The target was the hydrogenase maturation factor HypC from Pseudomonadota.

Target sequence: MCLAIPARVVSVDSDEMAIVALEGIRKPVSTALLEEVAVGDYVLVHVGYALHKLSEEEAERTLQLMAEAGVLAEELEEMAGEPVVGTDA

Starting antibody Fv, with heavy (HC) and light (LC) chains each numbered sequentially: VH: QVQLVQSGAEVKKPGASVKVSCKGSGYTFTNHILHWVRQAPGQRLEWIGEIYPANGEAYYNQKFKGRVTLTVDISASTAYMELSSLRSEDTAVYYCARLVILDKKDAAFDVWGQGTLVTVSS VL: DVVMTQSPLSLPVTPGEPASISCRSSQSVLQNNGFTSTNWYLQKPGQSPQLLIYGVSNRFSGVPDRFSGSGSGTDFTLKISRVEAEDVGVYYCMQVTSTIFTFGQGTKVEIK

Predicted structure:
Amino acid sequence: MCLAIPARVVSVDSDEMAIVALEGIRKPVSTALLEEVAVGDYVLVHVGYALHKLSEEEAERTLQLMAEAGVLAEELEEMAGEPVVGTDA
Amino acid sequence: QVQLVQSGAEVKKPGASVKVSCKGSGYTFTNHILHWVRQAPGQRLEWIGEIYPANGEAYYNQKFKGRVTLTVDISASTAYMELSSLRSEDTAVYYCARLVILDKKDAAFDVWGQGTLVTVSS
Amino acid sequence: DVVMTQSPLSLPVTPGEPASISCRSSQSVLQNNGFTSTNWYLQKPGQSPQLLIYGVSNRFSGVPDRFSGSGSGTDFTLKISRVEAEDVGVYYCMQVTSTIFTFGQGTKVEIK
């Protein structure tokens, strides 16, 4: 259901946990599948895990392709956990 | 021990700017998001913005609409909040706070600076 | 946006008695893998806020077990089973999500 989405590591807190960010949306992820993760890395995120590192160029290209395919906005909403239609702010 | 130590109190006139510093120690400064929060006398805590120290990227509460700038000096492990075009309603205590993940999922502010009183009066 | 509403706003207590503070959010955010935490902070007179409870019900390190948190959906509660003189101050609930950070108005707890 959820696509894997590129995001930048903005915080590393403890062994095997990090915060990633994309478009002002922050999300905790497990880094248990990777040997080393540093702040500034780009990672592919799926179901709360960082699956592997990406170059900045790969991350940008992937995000652009998702935007062109019309799926990026939906994936951002799922990443943010936004309320479903009909919920007032 | 993890500490956030802020610069001292400031007295400013309306229209001026103020720059508050927040020096982190006892942890890897670039590993954690740093937030700024203020509290006007008798009012609730109010979120100002956040900064990612490793790259200087910042996000702001829209209420401050271009009046606030967050920066970092990584070599000094110090973050700065600059607020311009000061008004009397900007009189408040300004705090920095560190964001952490607890129990692998829960975000919280575990360490706060001591606060910096900024007084704006003519 | 999410608004956090606390009650009561002022809570005079006698030492040794229980206290209860409620916090209600204006909407429930359902996240199947979300970054959501409801926190409680205490700001003692003349001090910066300090973390008491994170993730609705977890006590932060060093917080006495007389403090407990509970809640779900839009309704959250902080309880102090036996108030001590050092517990005076303003209690804030806060909600953290992937996109927002918002505080309640605060509840001033004081000795009567």

All structures here were computed, and every effect on binding was predicted from their interfaces rather than measured.

The first step, LC S98W in CDR-L3, was predicted to destabilize the complex severely. LC Ser98 had hydrogen-bonded to target Arg26 through both backbone and side chain while resting against target Ala80. With tryptophan, the antibody could not be placed reliably, which suggests that this closely fitted spot had no room for a large ring.

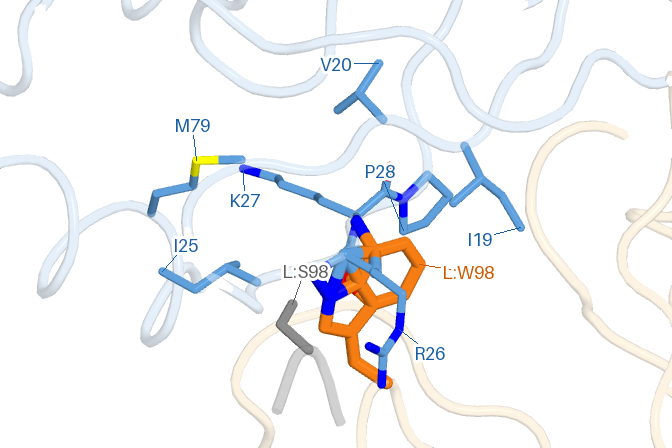
LC S98W near target Arg26, Lys27 and Met79, with the old side chain in gray, the new one in orange and target residues in blue. The close-ups each come from a single predicted structure, whose polar contacts are dashed; a bond that most other predictions lack is treated as absent in the text.

With HC N31Y in CDR-H1, predicted affinity was far lower. The asparagine's backbone had hydrogen-bonded to target Ser11 and Val12, and the residue also leaned on Val12. No dependable binding arrangement emerged for tyrosine, whose bulk may have kept the loop from approaching that strand.

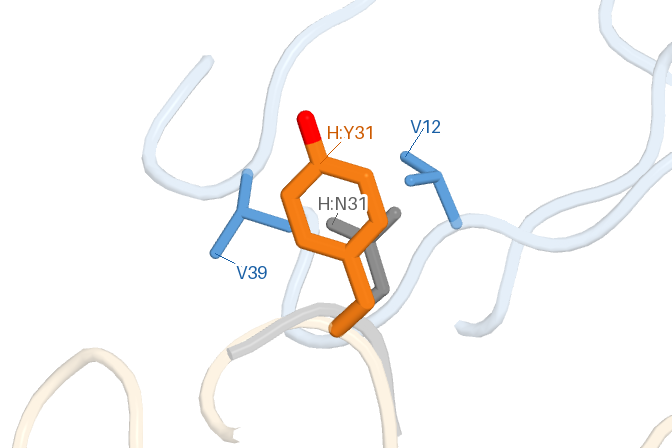
HC N31Y beside target Val12 and Val39.

LC S98Q was expected to hurt badly. In place of serine's hydrogen bonds to target Arg26, there was no convincing complex to inspect. Glutamine is polar too, but longer, so the likely requirement here was small size.

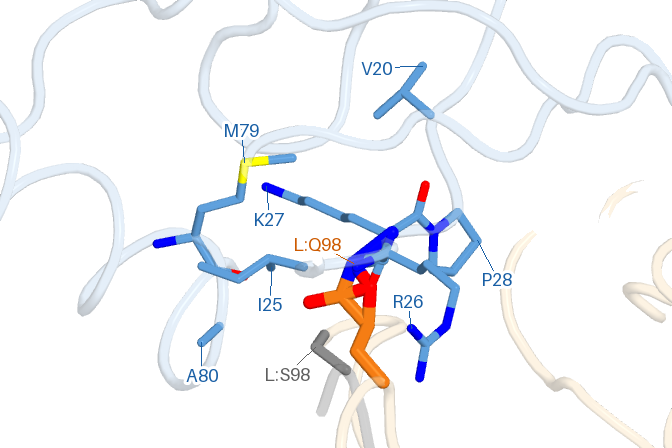
LC S98Q with target Arg26, Met79 and Ala80.

Next came HC I33Y in CDR-H1, which lowered predicted affinity sharply. Isoleucine had nestled against target Val10 and Ile19, a natural match of branched hydrocarbon side chains. The variant's placement was uncertain, and a plausible reading is that the long, rigid tyrosine overfilled this patch.

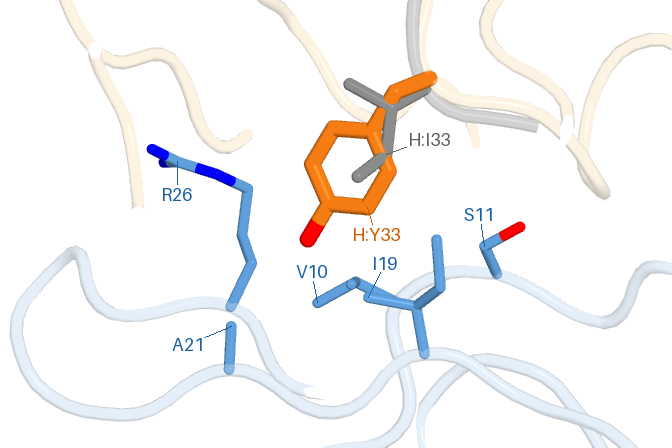
HC I33Y laid onto the earlier design's pose, near target Val10, Ile19 and Ala21.

HC E50R in CDR-H2 was predicted to be strongly destabilizing. The glutamate had lain against target Arg26 and formed a salt bridge with it. Reversing the charge gave no trustworthy structure, probably because attraction had turned into repulsion.

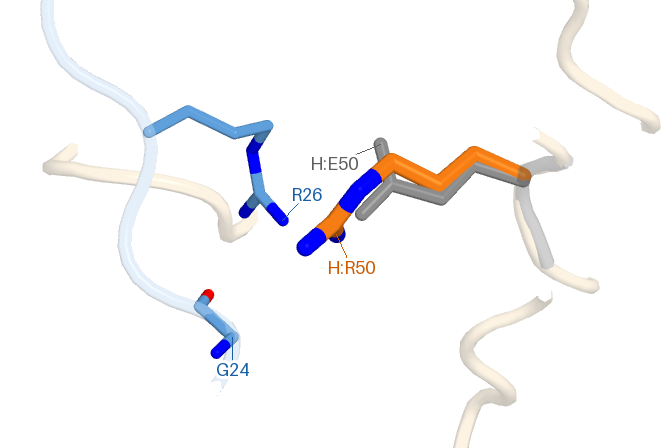
HC E50R laid onto the earlier design's pose, with target Gly24 and Arg26.

Predicted affinity was lower for LC F101R in CDR-L3. Phenylalanine had offered target Arg26 an uncharged surface to lie on, whereas the arginine variant found no well-defined position on the target. As in the previous step, a positive charge beside Arg26 was the likely problem.

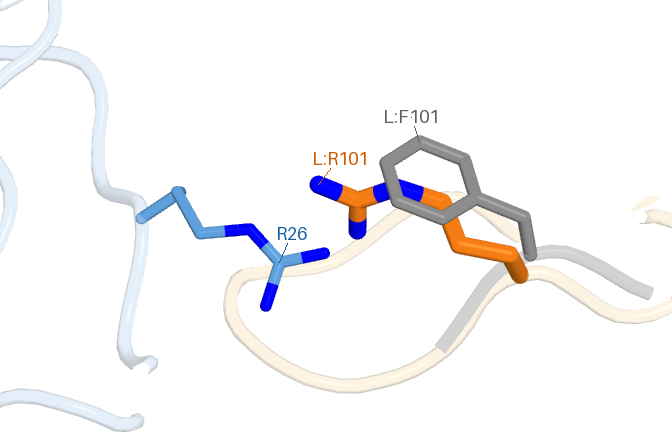
LC F101R next to target Arg26.

LC Q31D in CDR-L1 was expected to make little difference. Glutamine had touched target Gly81, and the shorter aspartate made no lasting contact, while LC Phe35 picked up one with target Ile19. The Gly81 contact appeared to be dispensable, and the starting design remained the running best.

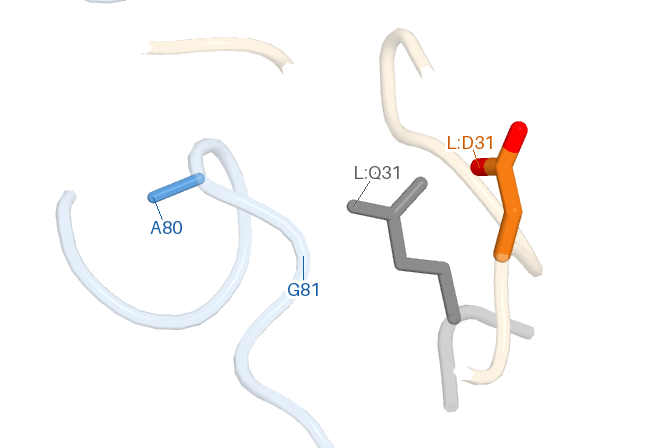
LC Q31D near target Ala80 and Gly81.

LC F35W, in the same loop, left predicted affinity about level. Tryptophan covered target Arg26, Lys27 and Pro28 just as phenylalanine had, although HC Ile101 lost touch with target Pro28. The larger ring fitted but reached nothing new, and it was not kept.

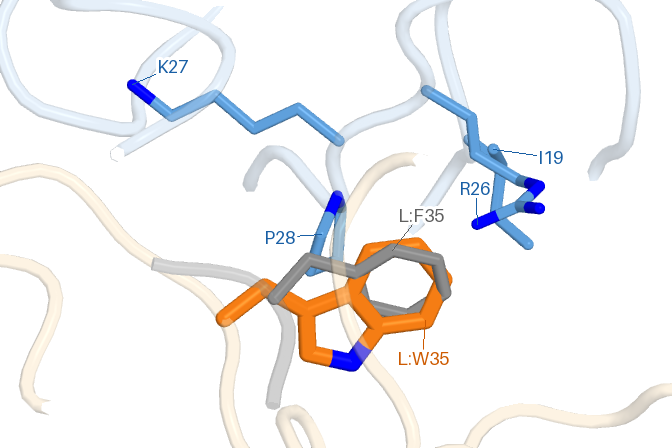
LC F35W with target Arg26, Lys27 and Pro28.

LC V29Y, also in CDR-L1, was predicted neither to stabilize nor to destabilize the complex. Valine had made no consistent contact, whereas tyrosine reached target Pro83. Its neighbours joined in: LC Gln27 met Pro83, LC Ser28 formed a backbone hydrogen bond with target Val84, and LC Leu30 lay against Val84. These target residues sit near the C-terminus, and if that tail is flexible, the cost of holding it still could cancel the gain. The change was set aside.

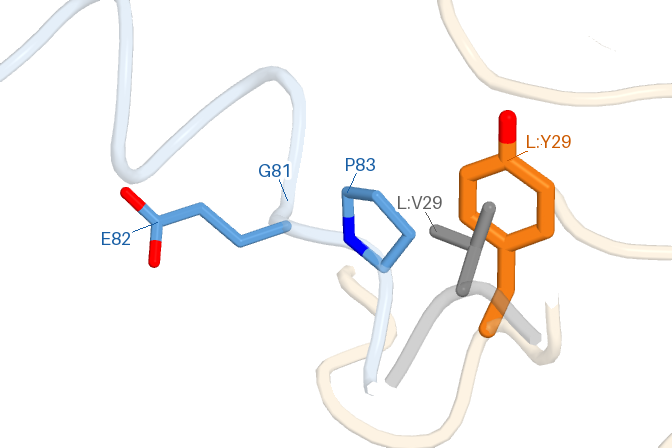
LC V29Y alongside target Gly81, Glu82 and Pro83.

HC A54Y in CDR-H2 was expected to help greatly. Alanine had reached only target Val39. Tyrosine kept that contact, spread across target Arg8, Val10 and Gly40, and hydrogen-bonded to Arg8, while HC Asn31 stopped leaning on target Val12. Tyrosine probably suited this mixed patch because its ring can cover nonpolar surface while its hydroxyl engages a polar partner. This variant became the running best.

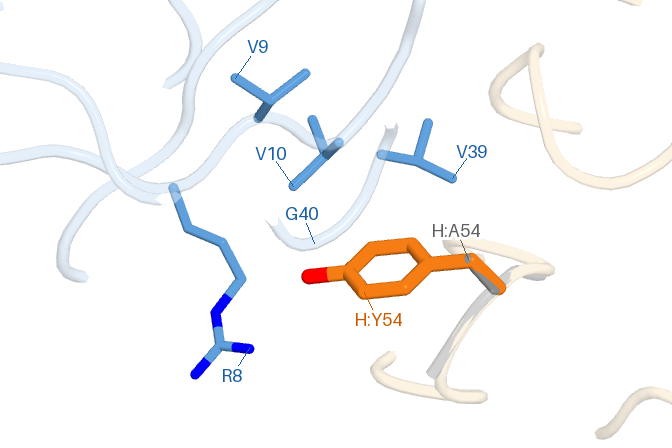
HC A54Y with target Arg8, Val10, Val39 and Gly40.

On that background, HC I101W in CDR-H3 gave a much lower predicted affinity. Isoleucine had sat among target Asp13, Met17, Ile19 and Pro28, with its backbone hydrogen-bonded to Asp13. Tryptophan yielded no reliable complex, presumably because the space was already well filled.

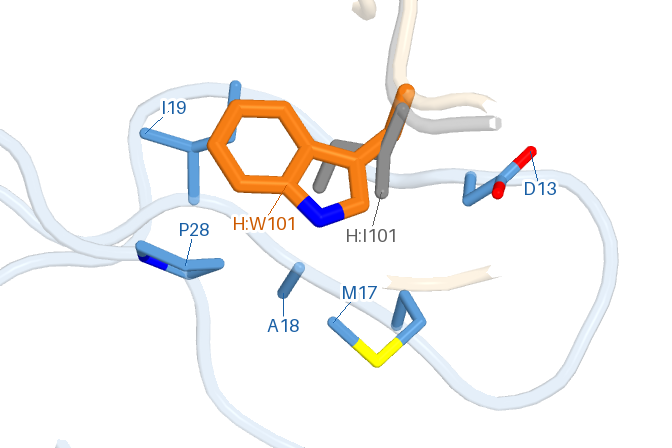
HC I101W among target Asp13, Met17, Ile19 and Pro28.

For HC I101L, predicted affinity hardly moved. Leucine reproduced isoleucine's contacts, including the hydrogen bond to target Asp13, although HC Lys104 parted from target Asp15. Together with the tryptophan result, this suggests that size mattered more than where the side chain branched. The running best kept its isoleucine.

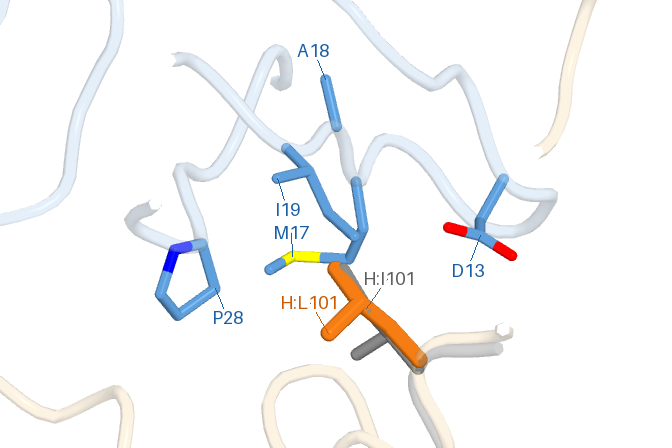
HC I101L surrounded by target Asp13, Met17, Ile19 and Pro28.

LC F35Y was expected neither to help nor to hurt. In the running best, phenylalanine touched target Ile19, Arg26 and Pro28, while tyrosine lay on target Lys27 and Pro28. LC Thr99 traded a hydrogen bond to target Arg26 for contact with target Ile25, and HC Lys104 again left target Asp15. The aromatic residues seemed roughly interchangeable here, and phenylalanine stayed.

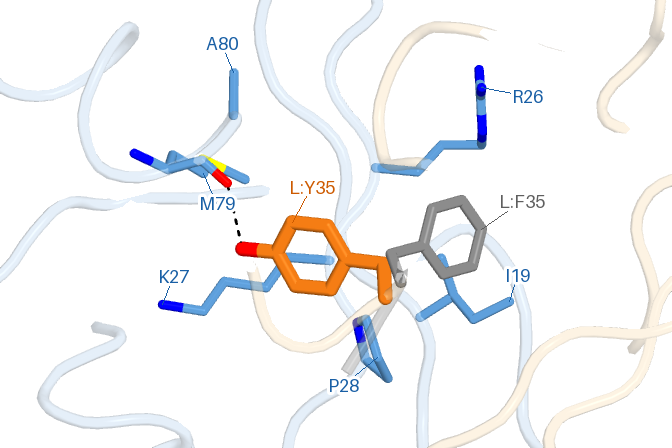
LC F35Y near target Ile19, Arg26, Lys27 and Pro28.

HC A107L in CDR-H3 was predicted to stabilize the complex. Alanine had had no regular partner, but leucine extended to target Ile19, Arg26 and Pro28. New contacts also formed between HC Leu99 and target Ile19, HC Ile101 and target Ala18, and LC Thr99 and target Ile25. In exchange, target Arg26 lost its packing against HC Glu50 and some of its hydrogen bonding with LC Ser98. Fuller hydrophobic packing apparently outweighed those losses, and the change joined HC A54Y in the running best.

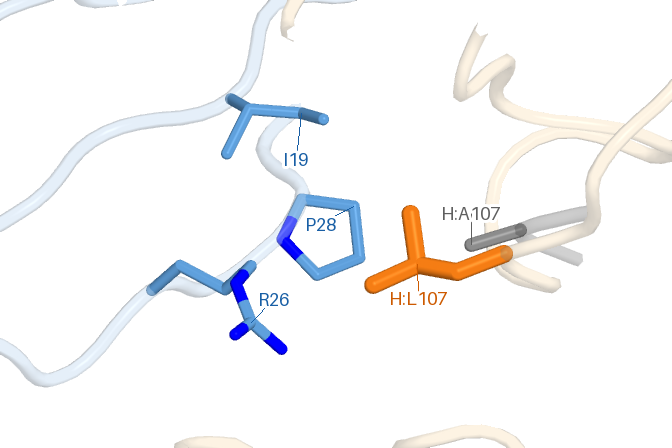
HC A107L with target Ile19, Arg26 and Pro28.

With LC F101V added, predicted affinity was higher. Phenylalanine had pressed against target Arg26, which valine only grazed. HC Glu50 regained its packing against Arg26 and LC Phe35 reached target Lys27, while HC Ile33 lost contact with target Ser11 and LC Thr99 lost its backbone hydrogen bond to Arg26. These contacts do not clearly explain the gain. A smaller neutral residue may have let Arg26 settle against the glutamate, without the repulsion that arginine would bring. The change was carried into the running best.

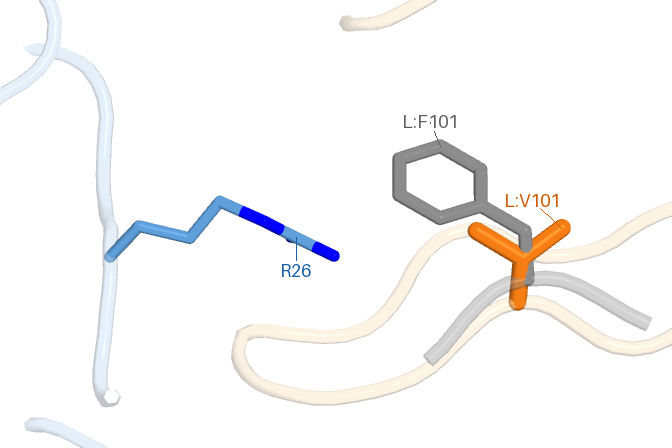
LC F101V beside target Arg26.

HC N31D left the predicted stability of the complex essentially unchanged. Aspartate preserved asparagine's backbone hydrogen bonds to target Ser11 and Val12 and added packing against Val12, though the antibody shifted on the target. Being close to asparagine in size probably let it fit where tyrosine had not. It was not adopted.

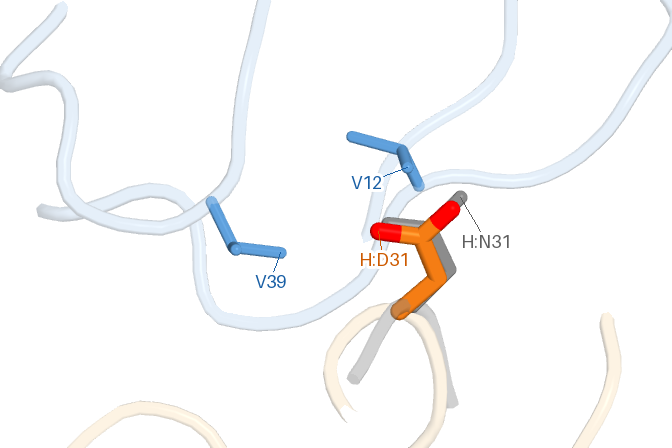
HC N31D near target Val12 and Val39.

The best design overall carried HC A54Y/A107L and LC F101V. Its predicted affinity was far higher than that of the starting design, and its interface was modelled with confidence.

Final sequence: VH: QVQLVQSGAEVKKPGASVKVSCKGSGYTFTNHILHWVRQAPGQRLEWIGEIYPYNGEAYYNQKFKGRVTLTVDISASTAYMELSSLRSEDTAVYYCARLVILDKKDLAFDVWGQGTLVTVSS VL: DVVMTQSPLSLPVTPGEPASISCRSSQSVLQNNGFTSTNWYLQKPGQSPQLLIYGVSNRFSGVPDRFSGSGSGTDFTLKISRVEAEDVGVYYCMQVTSTIVTFGQGTKVEIK

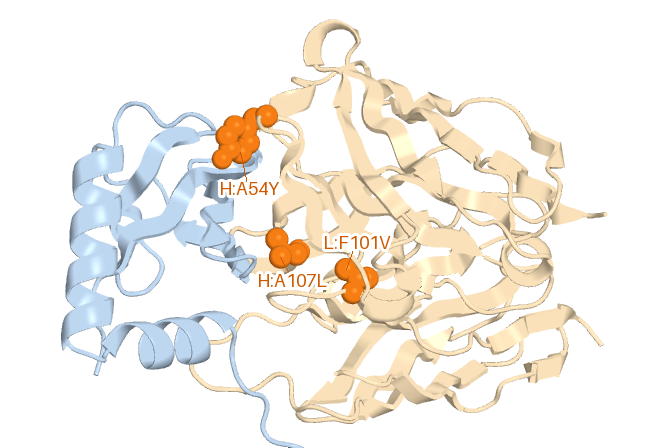
The whole final complex, with the target in pale blue, the binder in pale orange and the side chains changed by HC A54Y/A107L and LC F101V as orange spheres.

The predictions favored a binder that covers the hydrophobic surface around target Val10, Met17, Ile19 and Pro28 with medium-sized aliphatic side chains: isoleucine at HC 33, isoleucine or leucine at HC 101, and leucine at HC 107. They strongly favored tyrosine at HC 54, where it could span target Val10 and Val39 and hydrogen-bond to target Arg8. Any of the aromatic residues tried served at LC 35, beside target Pro28.

Around target Arg26, the favored arrangement was a glutamate at HC 50 for the salt bridge, a small serine at LC 98 for close backbone pairing, and a compact, neutral valine at LC 101. At HC 31, a short polar residue, either asparagine or aspartate, maintained the backbone hydrogen bonds to target Ser11 and Val12.

The predictions argued against positive charge near target Arg26, large rings at HC 31, 33 and 101, and long or bulky side chains at LC 98. Extra contact with the target's C-terminal tail brought no expected benefit. Added bulk was predicted to help only where an alanine had left the target's folded surface within reach but uncovered.